Substitutions in a minibinder against a Rhodobacterales relaxase domain protein

The target was a relaxase/mobilisation nuclease domain-containing protein from Rhodobacterales.

Target sequence: MILKAKERGNAPQLGRYLLAMRDNEHVELHEVRGFISDDLVGAFGEADAIAKGTRCEKYLFSMSFNPPEDVNASIEDFEDAIRKVEEKMGLENQPRAIVFHEKDGRRHAHAVWSRIDSERMRALNARGSREALGG

Starting binder sequence: MDDVEFVFDDEDVEVVIDLDLDAFIHVDFHPPDKSGGISFKEFIDALLERLDPVMEVMAEADEEEEEEE

Folding the sequences together gives this model.
């Protein structure tokens, strides 16, 4: 099944969406890293505020992880997957948040990173050689 | 290409890149409902191989923003 992240919104709206305990899901905020706030809505509000000091329009990178129904992925498995993705994308030093959703014994993860290098006030990108940057 | 949805699909892994969102680049990693004996780690390895197009989309979007100065 394809999860379509189609909702138009900003960082605070995404935070409220990810934390919404719908009638049929259990939601756990697993991690908020690199933000002053320790809650998701506050953290994403920080990301939005920082991005307003830049020209970057799409300042978050968001990924959902939906393993097959017959695969038992532990929290540690999801954490390892998220780490591999951020290493590949060059985001391992960036603020991030991790939310788990569980329904009917199936767990899926949402990970969201800020793409803004707050020291340079610009988006991280791979416009150089990827082999030189991805390491 | 602000509102374009890209879908990368093959028999074992579907990666959806959604650029319709105002503030995010979103990737939906969605393998088949049944693993066919493939481990979660193997699906993640396949995902990692498919992230190169995502990185190109991100780099192109960033270049467009810089050129519009």
């Amino acid at each position: 099944m394809i999860l379509k992240a189609k909702e138009r919104g900003n960082a605070p709206q995404l935070g409220r969406y990810l934390l919404a305990m719908r009638d049929n899901e259990h939601v756990e905020l697993h991690e908020v890293r690199g933000f002053i706030s320790d809650d998701l809505v506050g953290a994403f509000g920080e990301a939005d505020a920082i991005a307003k000091g830049t020209r970057c329009e799409k300042y978050l990178f968001s990924m959902s992880f939906n393993p097959p129904e017959d695969v038992n992925a532990s929290i540690e498995d999801f954490e390892d997957a998220i780490r591999k993705v951020e290493e590949k994308m060059g985001l391992e030093n960036q603020p991030r948040a991790i939310v788990f959703h569980e329904k009917d014994g199936r767990r899926h993860a949402h990970a969201v990173w800020s793409r803004i290098d707050s020291e340079r006030m610009r988006a991280l990108n791979a416009r150089g050689s990827r082999e030189a940057l991805g390491g | 290409m602000d509102d374009v949805e890209f879908v990368f699909d093959d028999e074992d892994v579907e990666v959806v890149i959604d650029l319709d969102l105002d503030a995010f680049i979103h990737v939906d990693f969605h393998p088949p409902d049944k693993s066919g004996g493939i481990s979660f780690k193997e699906f993640i390895d396949a995902l990692l191989e498919r992230l190169d197009p995502v990185m190109e989309v991100m780099a192109e979007a960033d270049e467009e923003e810089e050129e519009e100065e």

All structures and binding effects described here were inferred by computation, and none was measured.

Design 1 introduced Leu21Phe + Phe29Trp into the starting binder, the initial baseline, and was predicted to bind far more weakly. No reliable complex emerged. Binder Phe29, in the third strand, had formed backbone hydrogen bonds with target Ser64 and Asn66 and rested against Phe65, while loop residue Leu21 had bonded through its backbone to target Lys58. The larger indole may have crowded the strand pairing, although neither substitution was tested alone.

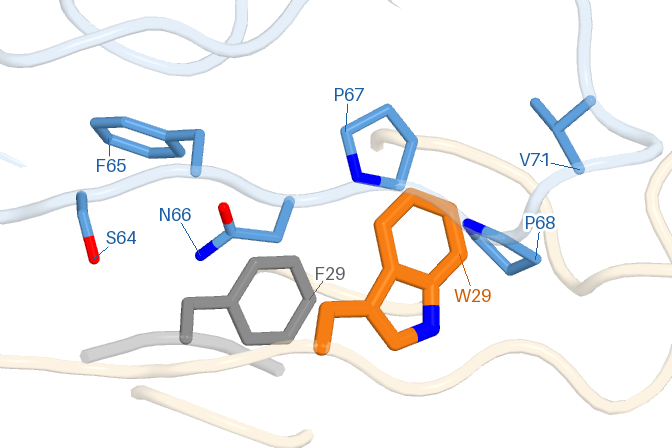
Phe29Trp, overlaid on the baseline pose near target Ser64, Phe65 and Asn66, with the old side chain gray, the new one orange and target residues blue. The close-ups each come from a single predicted structure, whose polar contacts are dashed; the description keeps to bonds found in a majority of the models.

With Leu21Met + Ile44Val, design 2 left predicted affinity essentially unchanged, and the baseline stayed. Met21 kept the bond to target Lys58 and added packing against Ala5 and Lys6. In the binder's helix, the shorter Val44 still touched target Ala81 but no longer reached Phe65. The gain and loss may have offset each other.

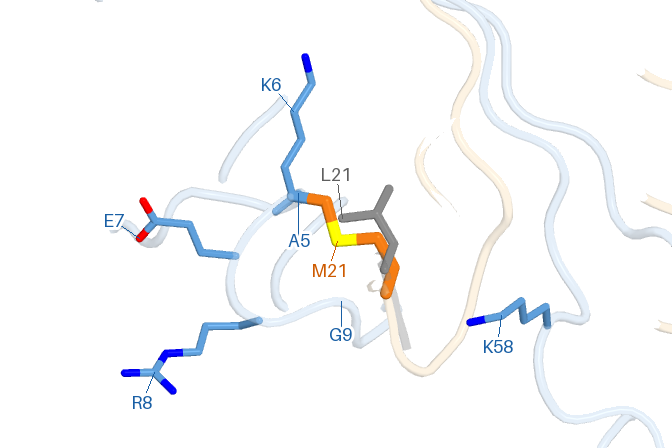
Leu21Met beside target Ala5, Lys6 and Lys58.

Design 3, His30Met + Met58Tyr, greatly decreased predicted affinity and gave no dependable binding mode. Binder His30 had lain against target Asn66, and helical Met58 against target Phe61, Met89 and Arg115. A rigid, hydroxyl-bearing ring may fit that patch less well than flexible methionine, but the loss of histidine could also have mattered.

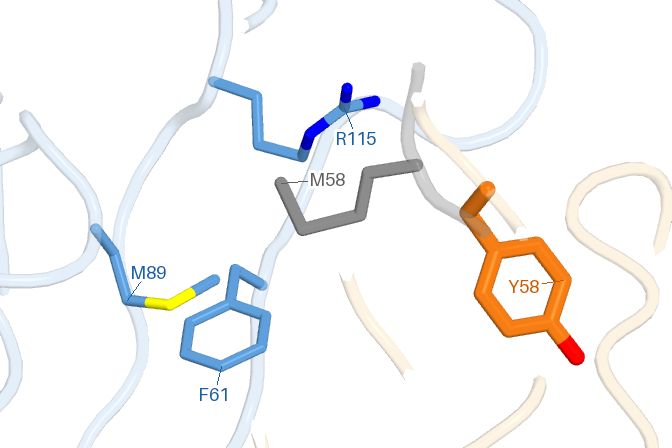
Met58Tyr, overlaid on the baseline pose near target Phe61, Met89 and Arg115.

Design 4 carried Leu21Asp + Ala23Pro and was predicted to bind more tightly, becoming the baseline. The pose shifted. Asp21 gave up the Lys58 bond, hydrogen-bonded to the backbone of target Ala5 and Lys6, and packed against Lys4 and Ala5. Binder Asp18 also gained a salt bridge to target Lys4. Pro23 preserved backbone pairing with target Tyr59 and Leu60 while touching Ala11 in place of Asn10. Proline may have stiffened the entry to the strand, with aspartate suiting the target's lysine-bearing N-terminal segment.

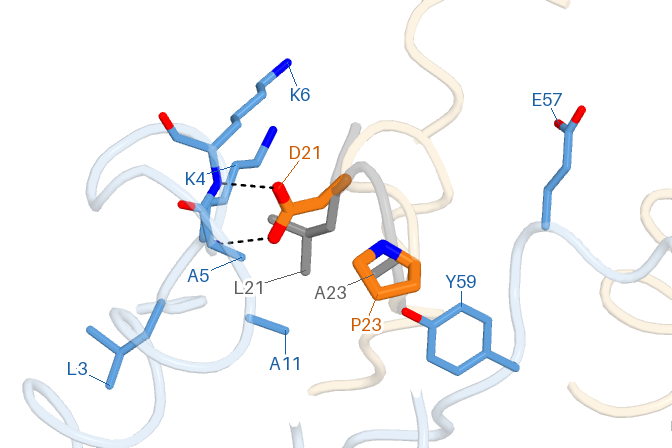
Leu21Asp + Ala23Pro with target Lys4, Ala5, Lys6, Ala11 and Tyr59.

For design 5, Phe24Ile + Phe29Arg + Phe40Val + Glu69Asn, predicted affinity decreased sharply, and the binder could not be placed with confidence. Phe40, in the binder's helix, had occupied a largely nonpolar site formed by target Pro67, Val71, Ala73, Asp77, Phe78 and Ala81, which valine probably could not fill. Arginine at 29 also put a charge where phenylalanine had met target Met63. Binder Phe24 had touched target Leu14, Phe44 and Leu60, among others, whereas Glu69 had no consistent partner. The individual effects could not be separated.

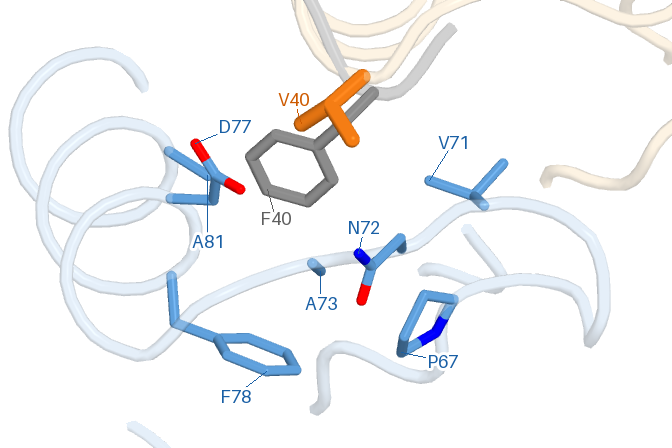
Phe40Val among target Pro67, Val71, Ala73, Phe78 and Ala81.

Design 6, Leu19Asn + Asp20Phe + Ala59Ser + Glu65Gln, was predicted to bind more weakly. Phe20 lost aspartate's salt bridge and backbone bond to target Lys6 and leaned on Lys4 instead, and Asn19 touched target Lys58 without the earlier backbone bond. Gln65 hydrogen-bonded to the backbone of target Cys56 rather than Glu57 and Lys58, while Ser59 only grazed the target. The lost polar contacts may have outweighed the removal of a negative charge near target Glu57.

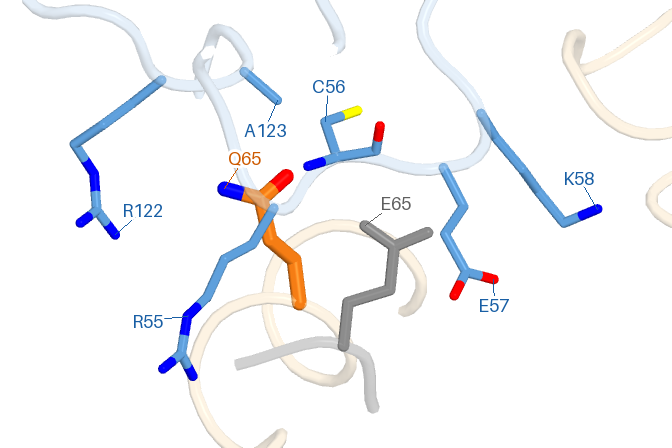
Glu65Gln beside target Arg55, Cys56, Glu57 and Lys58.

Val27Ala + Phe43Leu + Glu56Trp + Glu68Tyr, in design 7, brought a large decrease in predicted affinity, with no credible complex. Binder Val27 had packed against target Phe61, and Phe43 against target Asn66, Pro67 and Pro68, so shrinking both plausibly loosened the core of the interface. Trp56 could not form glutamate's salt bridge to target Arg127. Binder Glu68 had made no lasting contact.

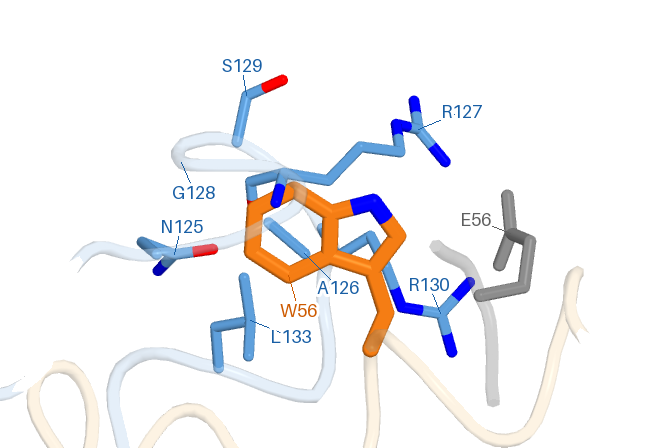
Glu56Trp, overlaid on the baseline pose near target Asn125, Ala126 and Arg127.

Design 8 combined Asp20Asn + Phe29Val + Phe43Trp. Predicted affinity increased, and it became the baseline. Val29, a β-branched residue well suited to strands, kept the packing on target Met63 and the backbone bonds to Ser64 and Asn66. Trp43 lay against target Phe65, Asn66 and Pro67, and binder Val27 and Ile44 gained contacts with target Met63 and Phe65, respectively. A smaller strand residue may have made room for the larger helix residue. Asn20 lost its hold on target Lys6, suggesting that this salt bridge was dispensable.

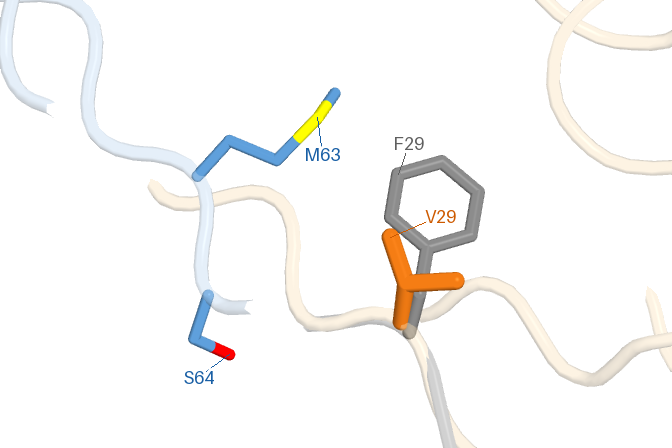
Phe29Val beside target Met63 and Ser64.

Design 9, Met55Gln + Glu69Gln, was predicted to bind more tightly and replaced the baseline. The substituted residues' own contacts did not explain this: helical Gln55 kept target Met89 but lost Ala126, and terminal Gln69 lost a salt bridge to target Arg55. Nearby, however, binder Glu60 formed a salt bridge with target Arg127, Glu63 packed against that arginine, and Asp62 hydrogen-bonded to target Asn125. The helix may have settled better against this polar edge.

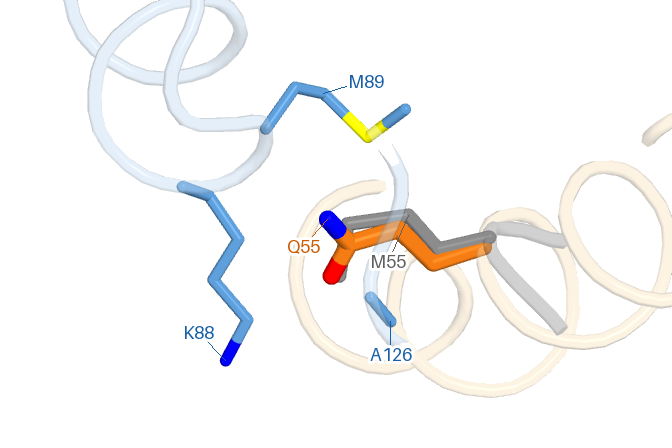
Met55Gln near target Lys88, Met89 and Ala126.

In design 10, Leu51Tyr + Asp62Glu decreased predicted affinity greatly. The pose moved, and Tyr51 kept target Lys88 and Met89 but lost Val85. Glu62 retained the salt bridge to target Arg115 without the hydrogen bond to Asn125, and the contacts of binder Glu60 and Glu63 with target Arg127 disappeared. Either larger side chain could have displaced the helix.

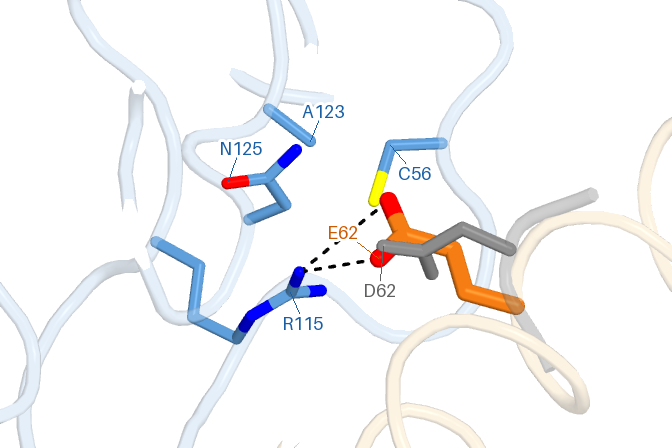
Asp62Glu near target Arg115, Ala123 and Asn125.

Design 11 introduced Asp22Ser + Val29Ser and was predicted to bind more weakly. Ser22 replaced a salt bridge to target Lys58 with a backbone hydrogen bond, though it also removed a like charge near Glu57. Ser29 kept the strand pairing and added a bond to the backbone of target Ser64, but lost Met63, and binder Ile44 lost target Phe65. Together with the earlier variants, this suggested that position 29 preferred a compact hydrophobic side chain.

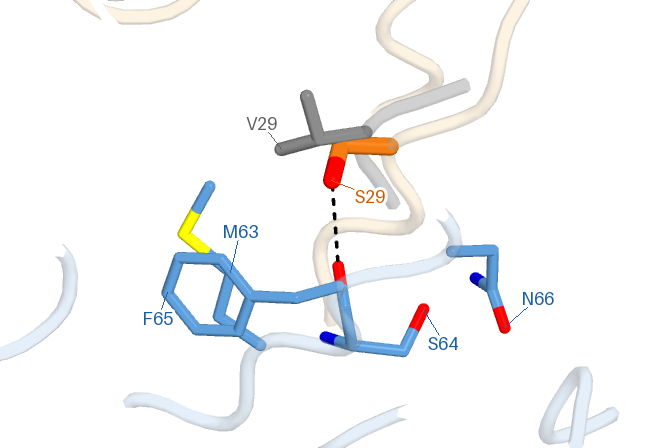
Val29Ser beside target Met63, Ser64, Phe65 and Asn66.

Predicted affinity for design 12, Asp52Val + Val54Gly + Asp62Gly, decreased steeply, and its placement on the target was unresolved. Binder Asp52 and Val54 had only brushed target Lys88 and Met89, whereas Asp62 had engaged target Arg115 and Asn125. Besides removing those polar interactions, the glycines may have destabilized the helix.

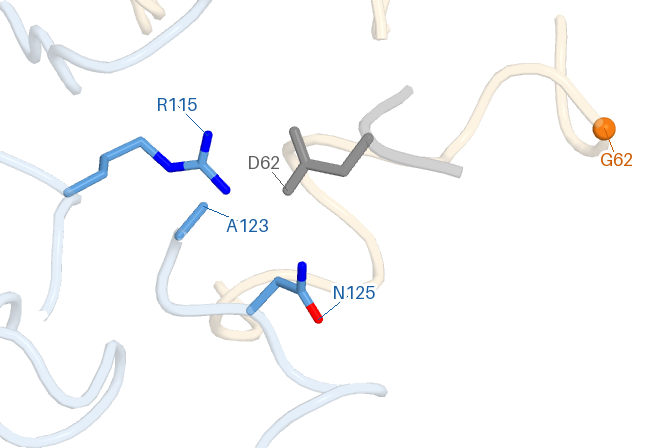
Asp62Gly, overlaid on the baseline pose near target Arg115, Ala123 and Asn125.

Design 13, Phe24Val + Asp62Gly, was predicted to bind more weakly. In the strand, Val24 maintained phenylalanine's contacts with target Leu14, Leu60 and Ser62. Gly62 lost the salt bridge to target Arg115 and the bond to Asn125, and salt bridges from binder Asp22 and Glu56 to target Lys58 and Arg127 also vanished. The contacts pointed toward the missing aspartate, without excluding a cost from valine.

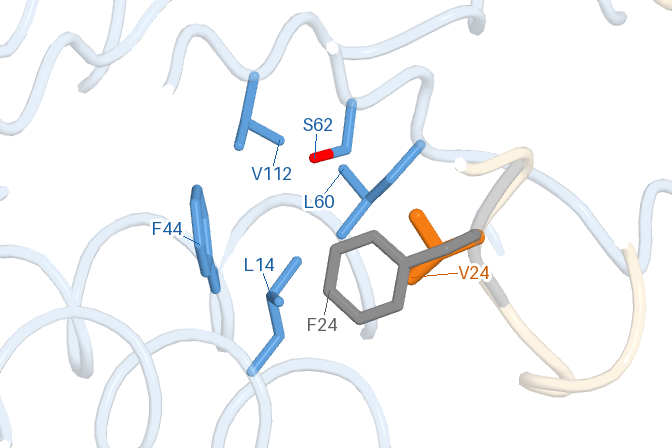
Phe24Val near target Leu14, Leu60 and Ser62.

Design 14, with Phe24Ala + Asp28Asn + Gly36Glu + Ser39Thr, increased predicted affinity and became the baseline. Ala24 touched only target Leu60, while neighboring Pro23 gained target Asn10 and Ala11, and binder Ser35 gained target Pro68. Asn28 kept the hydrogen bond to target Ser64, and loop residues Glu36 and Thr39 merely skimmed target Asp70 and Val71. Contacts with target Phe61, Ser62 and Asn125 were lost elsewhere. The gain had no clear source, but a large side chain at 24 appeared unnecessary.

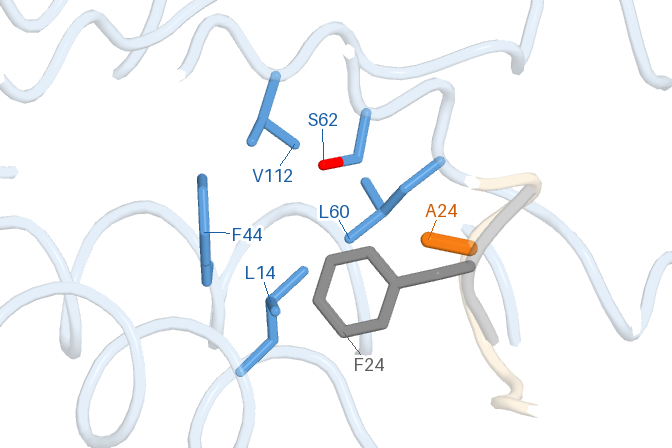
Phe24Ala near target Leu14, Phe44 and Leu60.

Design 15, Asp2Lys + Leu47Met + Glu56Asp, was predicted to bind more weakly. Helical Met47 kept target Met63 but exchanged Phe65 for Val85. Asp56 formed a salt bridge with target Arg127 as binder Glu63 lost its own, and position 2 had no stable contact before or after. Leucine's fit against target Phe65 may have been the relevant loss.

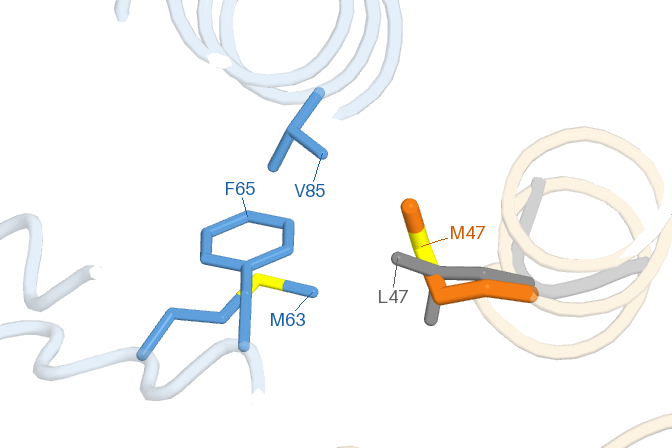
Leu47Met among target Met63, Phe65 and Val85.

With Leu19Ala + Leu51Phe + Ala59Thr, design 16 was predicted to bind much more weakly. Phe51 kept target Val85, Lys88 and Met89 and added Met63, so the extra contact brought no net benefit. Ala19 lost the backbone bond to target Lys58, binder Asp22 lost its salt bridge to that lysine, and Thr59 hardly touched the target. As with tyrosine, an aromatic ring at 51 may have been too bulky, although neither was tested alone.

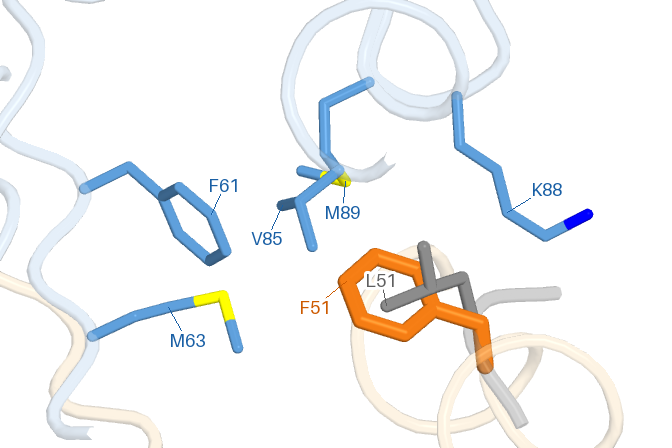
Leu51Phe among target Met63, Val85, Lys88 and Met89.

Design 14 was the best overall. It was predicted to bind far more tightly than the starting binder, with a confidently modelled interface, and carried Asp20Asn + Leu21Asp + Ala23Pro + Phe24Ala + Asp28Asn + Phe29Val + Gly36Glu + Ser39Thr + Phe43Trp + Met55Gln + Glu69Gln.

Final binder sequence: MDDVEFVFDDEDVEVVIDLNDDPAIHVNVHPPDKSEGITFKEWIDALLERLDPVQEVMAEADEEEEEEQ

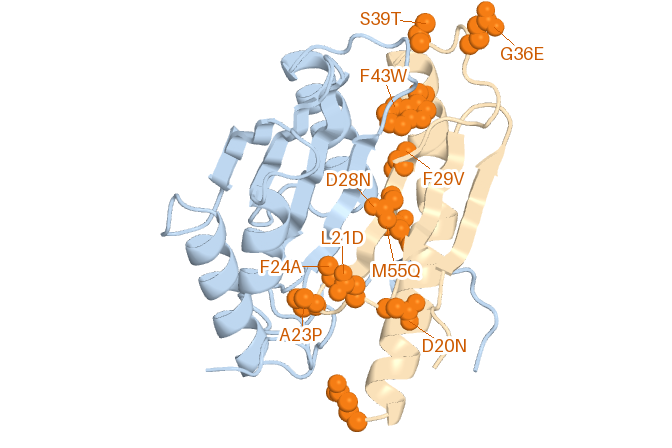
The final complex, with the target pale blue, the binder pale orange and side chains that differ from the start as orange spheres.

Overall, the predictions favored a binder that paired residues 23 to 29 with the backbone of target Tyr59 to Asn66, using proline at 23, alanine at 24 and valines at 27 and 29. On the helix, they favored phenylalanine at 40 between target Pro67 and Phe78, tryptophan at 43 along target Phe65 to Pro68, and aliphatic Ile44, Leu47, Leu51 and Met58 over target Phe61, Met63, Phe65, Ala81, Val85 and Met89. At the rim, the preferred binder set acidic Asp22, Asp62 and Glu63 against target Lys58, Arg115 and Arg127, respectively. Because substitutions were always combined, the features to avoid remained tentative: tryptophan or polar residues at 29, smaller side chains at 27, 40 and 43, aromatic rings at 51 and 58, and replacement of Asp62.